Tuning a minibinder against a DUF960 domain-containing protein from Bacillota

Target sequence: MFQNKGQRYVTKGVMDSLSVELQALCWNLIDQNVQKQLPLDYLQIFEFSTEKGNQKLVHRQEEPEERKEYLISPKLRLKSVSQKIWAIDSGEYQTMLLPGEY

Starting binder sequence: SLEEFLEFFRRLNVVLIFLKSTGGFLLAVDMTKIKDEEEAKRRLEEAEEYVEKHPEMPPEMRRNGGDYIISPN

All structures here are computational predictions, and every outcome comes from assessing their interfaces rather than from experiment.

1. Q: What does V29L/E48K do to the starting binder? A: Predicted affinity holds about level, so the starting design stays the running best. Position 29, on the binder's second strand, forms a backbone hydrogen bond with target L71, which valine and leucine both supply. On the binder's second helix, E48 rests against target K75, whereas the new lysine only grazes it. Two lysines might be expected to repel, yet the pair of mutations carries no clear net cost.

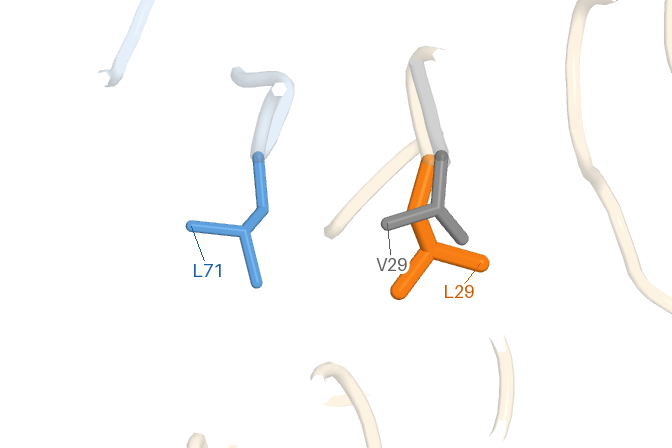
Binder mutation V29L beside target L71, with the old side chain in gray, the new one in orange and the target residue in blue. The close-ups each come from a single predicted structure, whose polar contacts are dashed; a bond that most other predictions lack is treated as absent in the text.

2. Q: How does L19E/E37Q fare? A: It is predicted to bind worse and is dropped. Binder E37, on the second helix, forms a salt bridge with target K56 while lying near the like charge of target E51. Glutamine removes both the attraction and the repulsion, leaving only faint contacts. On the first strand, binder L19 lies against target E21; the new glutamate also reaches target V20, but puts one acid beside another. Either the lost bridge or this new charge pairing could be responsible, and a salt bridge gained between binder E48 and target K75 does not make up the difference.

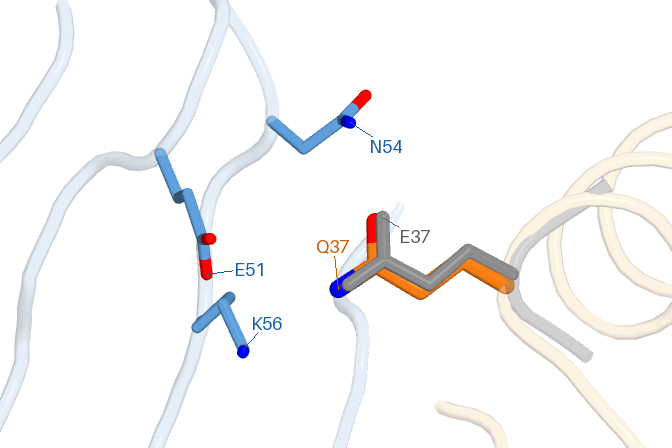
Binder mutation E37Q with target E51, N54 and K56.

3. Q: What follows from K41E/Y68F? A: The modelled interface improves, and this becomes the running best. Binder K41, on the second helix, only brushes target N54 and L71, while the shorter glutamate makes a hydrogen bond to N54. Along the same helix, binder A40 now meets target L71, and binder E48 gains a hydrogen bond to target S73. Loop position 68 has no lasting contact with the target as either residue. The contacts point toward K41E, though neither mutation is tested alone.

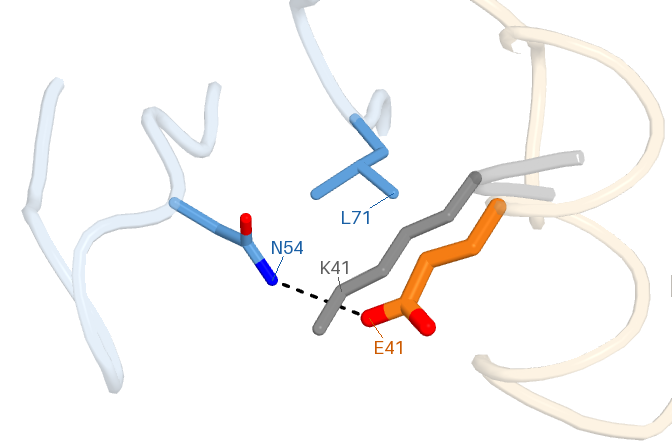
Binder mutation K41E with target N54 and L71.

4. Q: What happens when L16P puts a proline in the binder's first strand? A: The design ranks better, and P16 is carried forward. Neither leucine nor proline here holds a consistent contact with the target. Elsewhere, binder D30 gains a salt bridge with target K68, while binder L19 loses touch with target V20, binder L26 with target L22, and binder T22 gives up its hydrogen bond to target E21. Proline restricts the backbone and may change how the strands sit, but the contacts do not establish a cause.

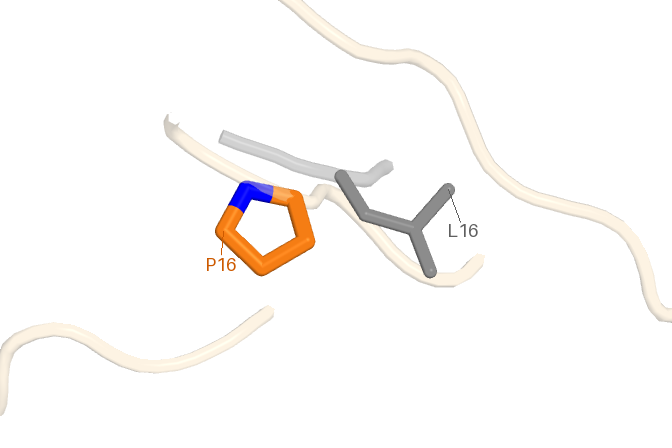
Binder mutation L16P, with no target residue near enough to draw.

5. Q: How does E48R compare with the running best? A: Predicted affinity falls, so E48 stays. The glutamate hydrogen-bonds to target S73 and leans on target K75; arginine loses the bond and hardly reaches the lysine. The binder also shifts on the target, separating binder L26 from target L76 and binder A28 from target I72, although binder L19 regains target V20. Since lysine was tolerated within the pair in step 1, arginine's bulk and the altered pose may matter more than positive charge alone.

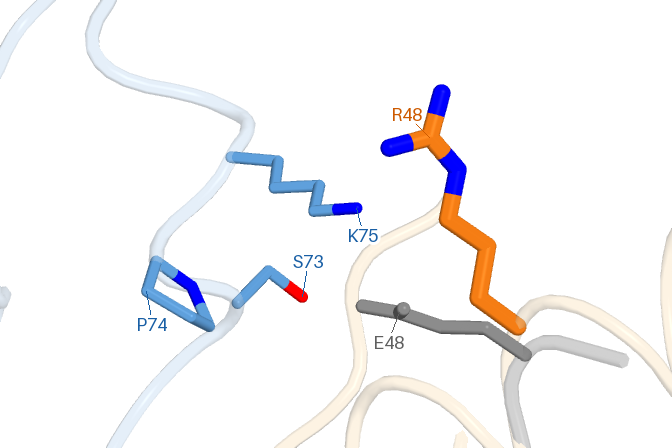
Binder mutation E48R with target S73, P74 and K75.

6. Q: What is the effect of I17M, on the first strand? A: The ranking is essentially unchanged, and I17 is retained. Isoleucine sits against L25 and N28 on a target helix. The longer, more flexible methionine keeps both and adds target A24, but binder A28 loses contact with target L25 and I72. The gain and the losses may offset each other, and either hydrophobic side chain seems acceptable here.

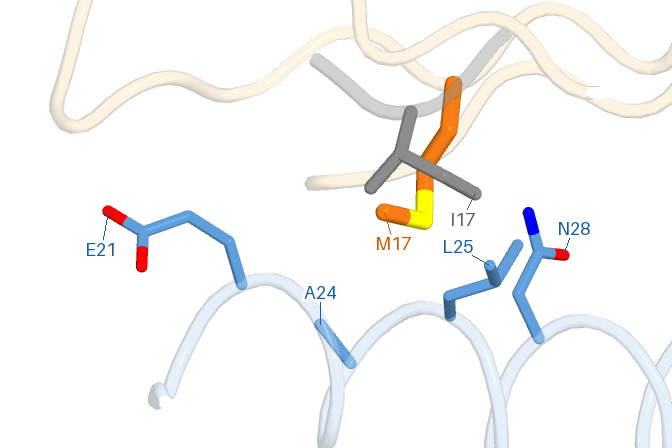
Binder mutation I17M with target E21, A24, L25 and N28.

7. Q: Where does I70E leave the design? A: It is predicted to bind about as well as before, and the running best stands. In this model, binder I70 lies in a loop and just skims target N28, while glutamate finds no stable partner. A position so lightly engaged can plausibly exchange a hydrophobic side chain for a charged one at little cost.

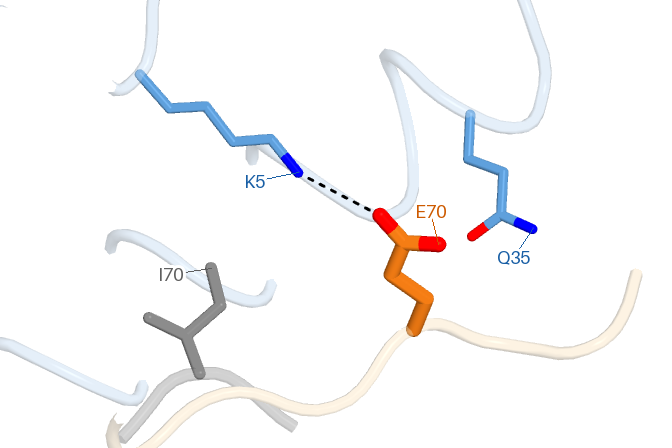
Binder mutation I70E with target K5 and Q35, the old binder superimposed on the new pose.

8. Q: What does M31E do in the loop after the second strand? A: Predicted affinity rises, making this the new running best. Binder M31 lies against target E69, Y70 and L71 and shares a backbone hydrogen bond with E69. Glutamate preserves all of that and also reaches target K56, forming a salt bridge. It does bring a negative charge close to target E69, but the attraction to the lysine apparently outweighs that repulsion.

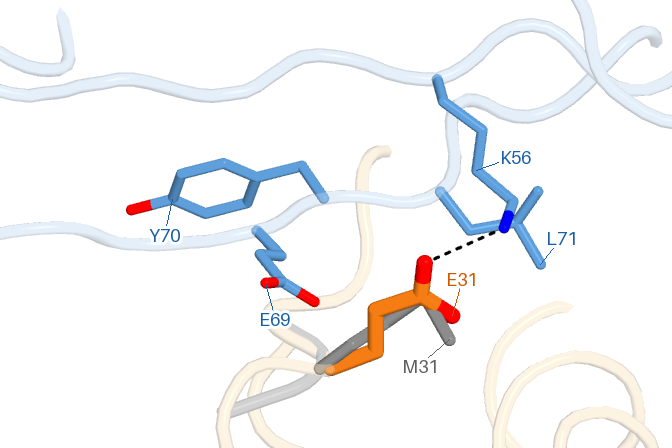
Binder mutation M31E with target K56, E69, Y70 and L71.

9. Q: What comes of shortening an acid on the second helix with E52D? A: The modelled interface neither improves nor deteriorates appreciably, so E52 remains. Both acids form a salt bridge with target K75, whose long, flexible side chain can probably accommodate the difference in reach. Binder E31 loses its contact with target L71, with no evident penalty.

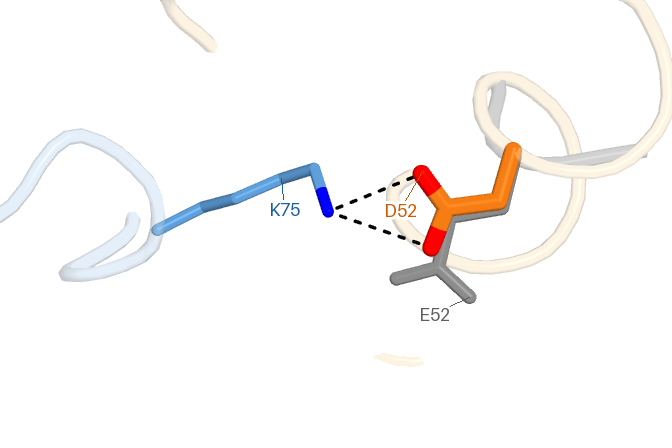
Binder mutation E52D with target K75.

10. Q: What if E48G removes a side chain altogether? A: The design ranks about the same, and the mutation is not kept. Glycine gives up the hydrogen bond to target S73 and most of the contact with target K75. Those interactions therefore seem to add little overall, perhaps because binder E52 already pairs with that lysine. This also suggests that arginine's cost in step 5 comes from what it introduces more than from the loss of glutamate.

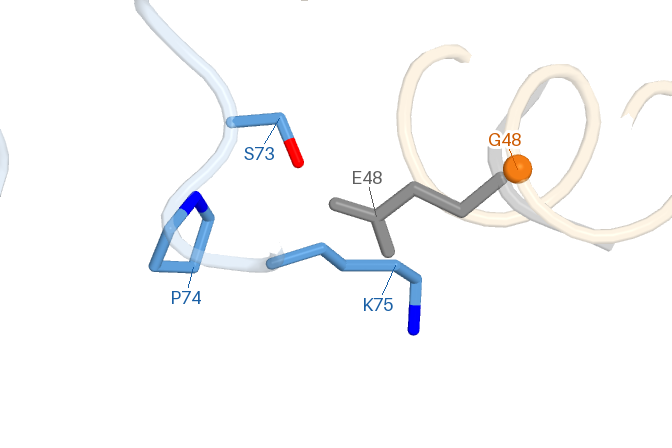
Binder mutation E48G with target S73, P74 and K75.

11. Q: How does the loop respond to I70L? A: Predicted affinity scarcely moves, leaving the running best in place. In the current model binder I70 rests on target M15, and leucine keeps no regular contact with the target. Together with step 7, this suggests that the interface depends little on the side chain at position 70.

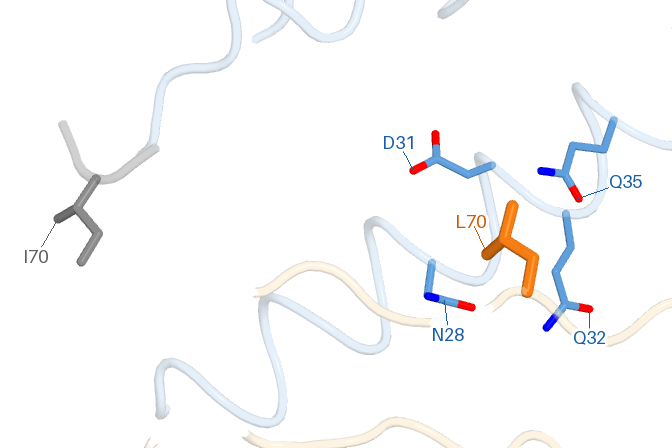
Binder mutation I70L with target N28, D31, Q32 and Q35, the old binder superimposed on the new pose.

12. Q: What does L26Q/D30K do on the second strand? A: The design is predicted to bind far worse and is discarded. In the running best, binder L26 nestles among target E21, L25 and L76, while binder D30 lies against target Y70 and forms a salt bridge with target K68. The mutant cannot be placed reliably on the target, so its contacts are unknown. A polar amide in a largely hydrophobic patch and a lysine facing another lysine are both plausible causes, and this step cannot separate them.

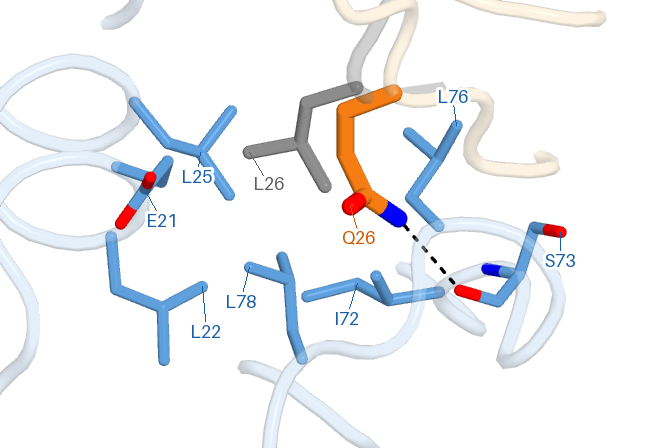
Binder mutation L26Q with target E21, L22, L25, I72, S73, L76 and L78.

13. Q: How does I69V compare? A: It ranks roughly level with the running best, which keeps I69. This binder loop residue touches target R8 as isoleucine, whereas as valine it makes a hydrogen bond through its backbone to target N28. The change of partner suggests a mobile loop with more than one comparable way to lie.

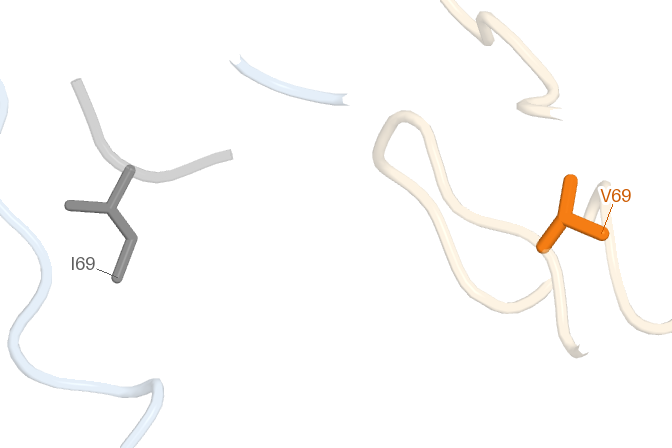
Binder mutation I69V, with the old binder superimposed on the new pose and no target residue near enough to draw.

14. Q: What is the result of L19P/E48D? A: The modelled interface deteriorates sharply, and neither mutation is carried forward. Binder L19 lies against target E21, a contact that proline loses, although binder T22 now meets that residue. Aspartate at binder position 48 keeps both the hydrogen bond to target S73 and the contact with target K75. Since that position tolerates even glycine, suspicion falls on L19P, though it is not tested alone. Proline lacks a backbone amide hydrogen and may distort the first strand here, despite suiting position 16.

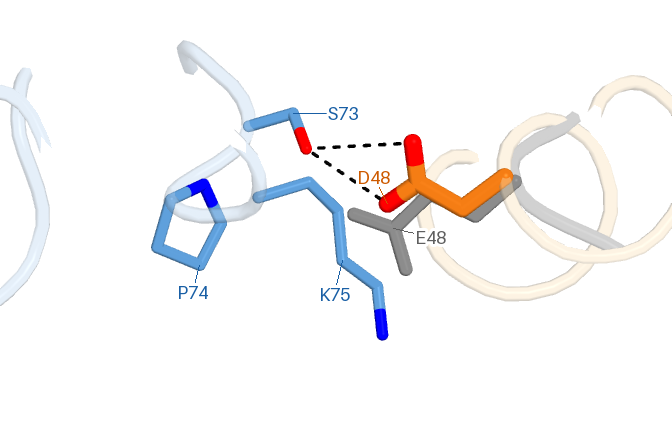
Binder mutation E48D with target S73, P74 and K75.

15. Q: What does L44N do on the second helix? A: Predicted affinity falls, and L44 is retained. Leucine lies over target L71 and S73. Asparagine still touches S73, but exchanges the hydrophobic contact with L71 for a hydrogen bond to its backbone, while binder E41 gains a contact with the same residue. The new bond probably fails to repay the loss of nonpolar packing and the cost of taking an amide out of water.

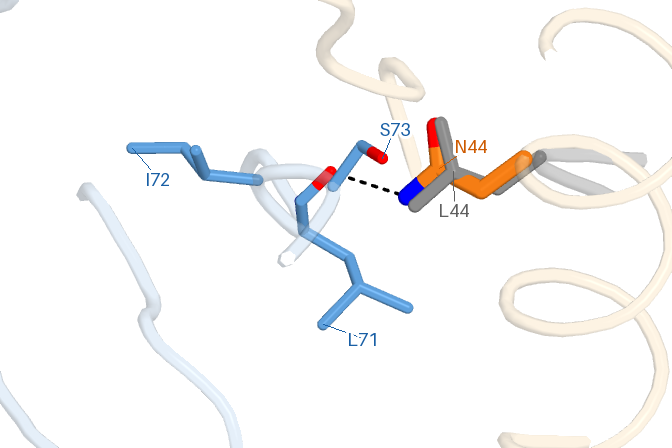
Binder mutation L44N with target L71, I72 and S73.

16. Q: How does L27Y/T32S fare? A: It ranks far worse, so the running best is unchanged. On the second strand, binder Y27 keeps leucine's backbone hydrogen bond with target S73 and also presses against that residue. In the following loop, binder T32 touches target K68 and holds the backbone of target E69 through both its own backbone and its hydroxyl; serine keeps only the hydroxyl bond. Target I72 trades its contact with binder A28 for one with binder L26, binder V15 parts from target L29, and binder E48 loses its bond to target S73. The bulkier tyrosine may disturb the strand, the serine may loosen the loop, or both.

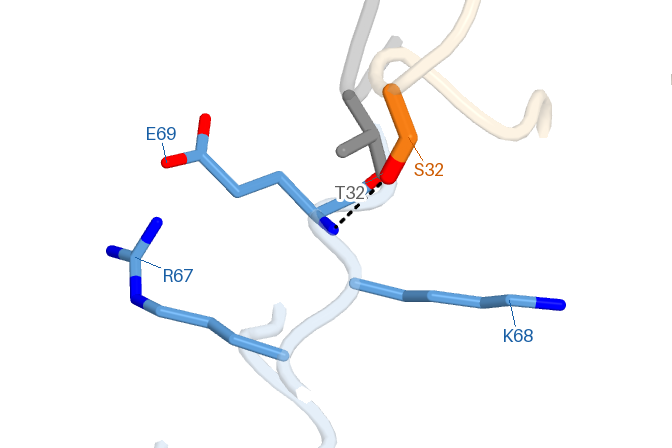
Binder mutation T32S with target R67, K68 and E69.

The overall best is the design from step 8, which carries L16P/M31E/K41E/Y68F and is predicted to bind far better than the start, with a confidently modelled interface.

Final binder sequence: SLEEFLEFFRRLNVVPIFLKSTGGFLLAVDETKIKDEEEAERRLEEAEEYVEKHPEMPPEMRRNGGDFIISPN

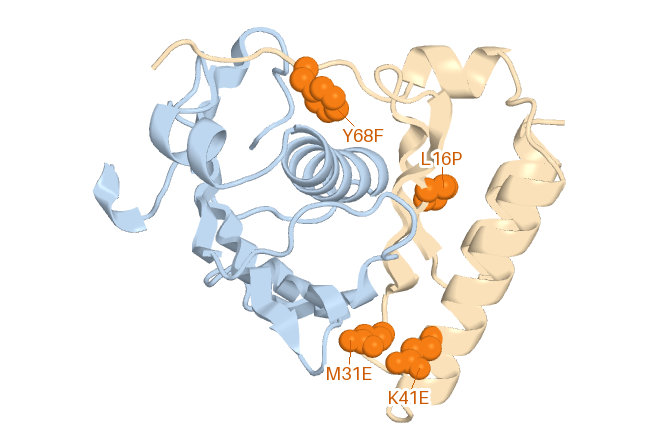
The final complex, with the target in pale blue, the binder in pale orange and the side chains that differ from the start as orange spheres.

The predictions favor a binder whose second strand and following loop pair with the target's backbone: binder L27 with target S73, binder V29 with target L71, and binder E31 and T32 with target E69. Around this pairing they favor hydrophobic side chains, with binder I17, L26 and A28 gathered about target L25, and binder L44 covering target L71. Methionine also serves at position 17.

Acids are favored opposite the target's lysines: binder D30 for target K68, binder E31 and E37 for target K56, and either acid at binder position 52 for target K75. Binder E41 adds a hydrogen bond to target N54, though its predicted benefit is seen only together with Y68F. Proline at binder position 16 appears to help indirectly, and positions 69 and 70 tolerate the substitutions tried.

The predictions argue against arginine at binder position 48 and asparagine at 44. They also disfavor L19E/E37Q and, much more strongly, L26Q/D30K, L19P/E48D and L27Y/T32S. Because those mutations come in pairs, the cautious course is to keep the binder's leucines at 19, 26 and 27, its acids at 30 and 37, and its threonine at 32.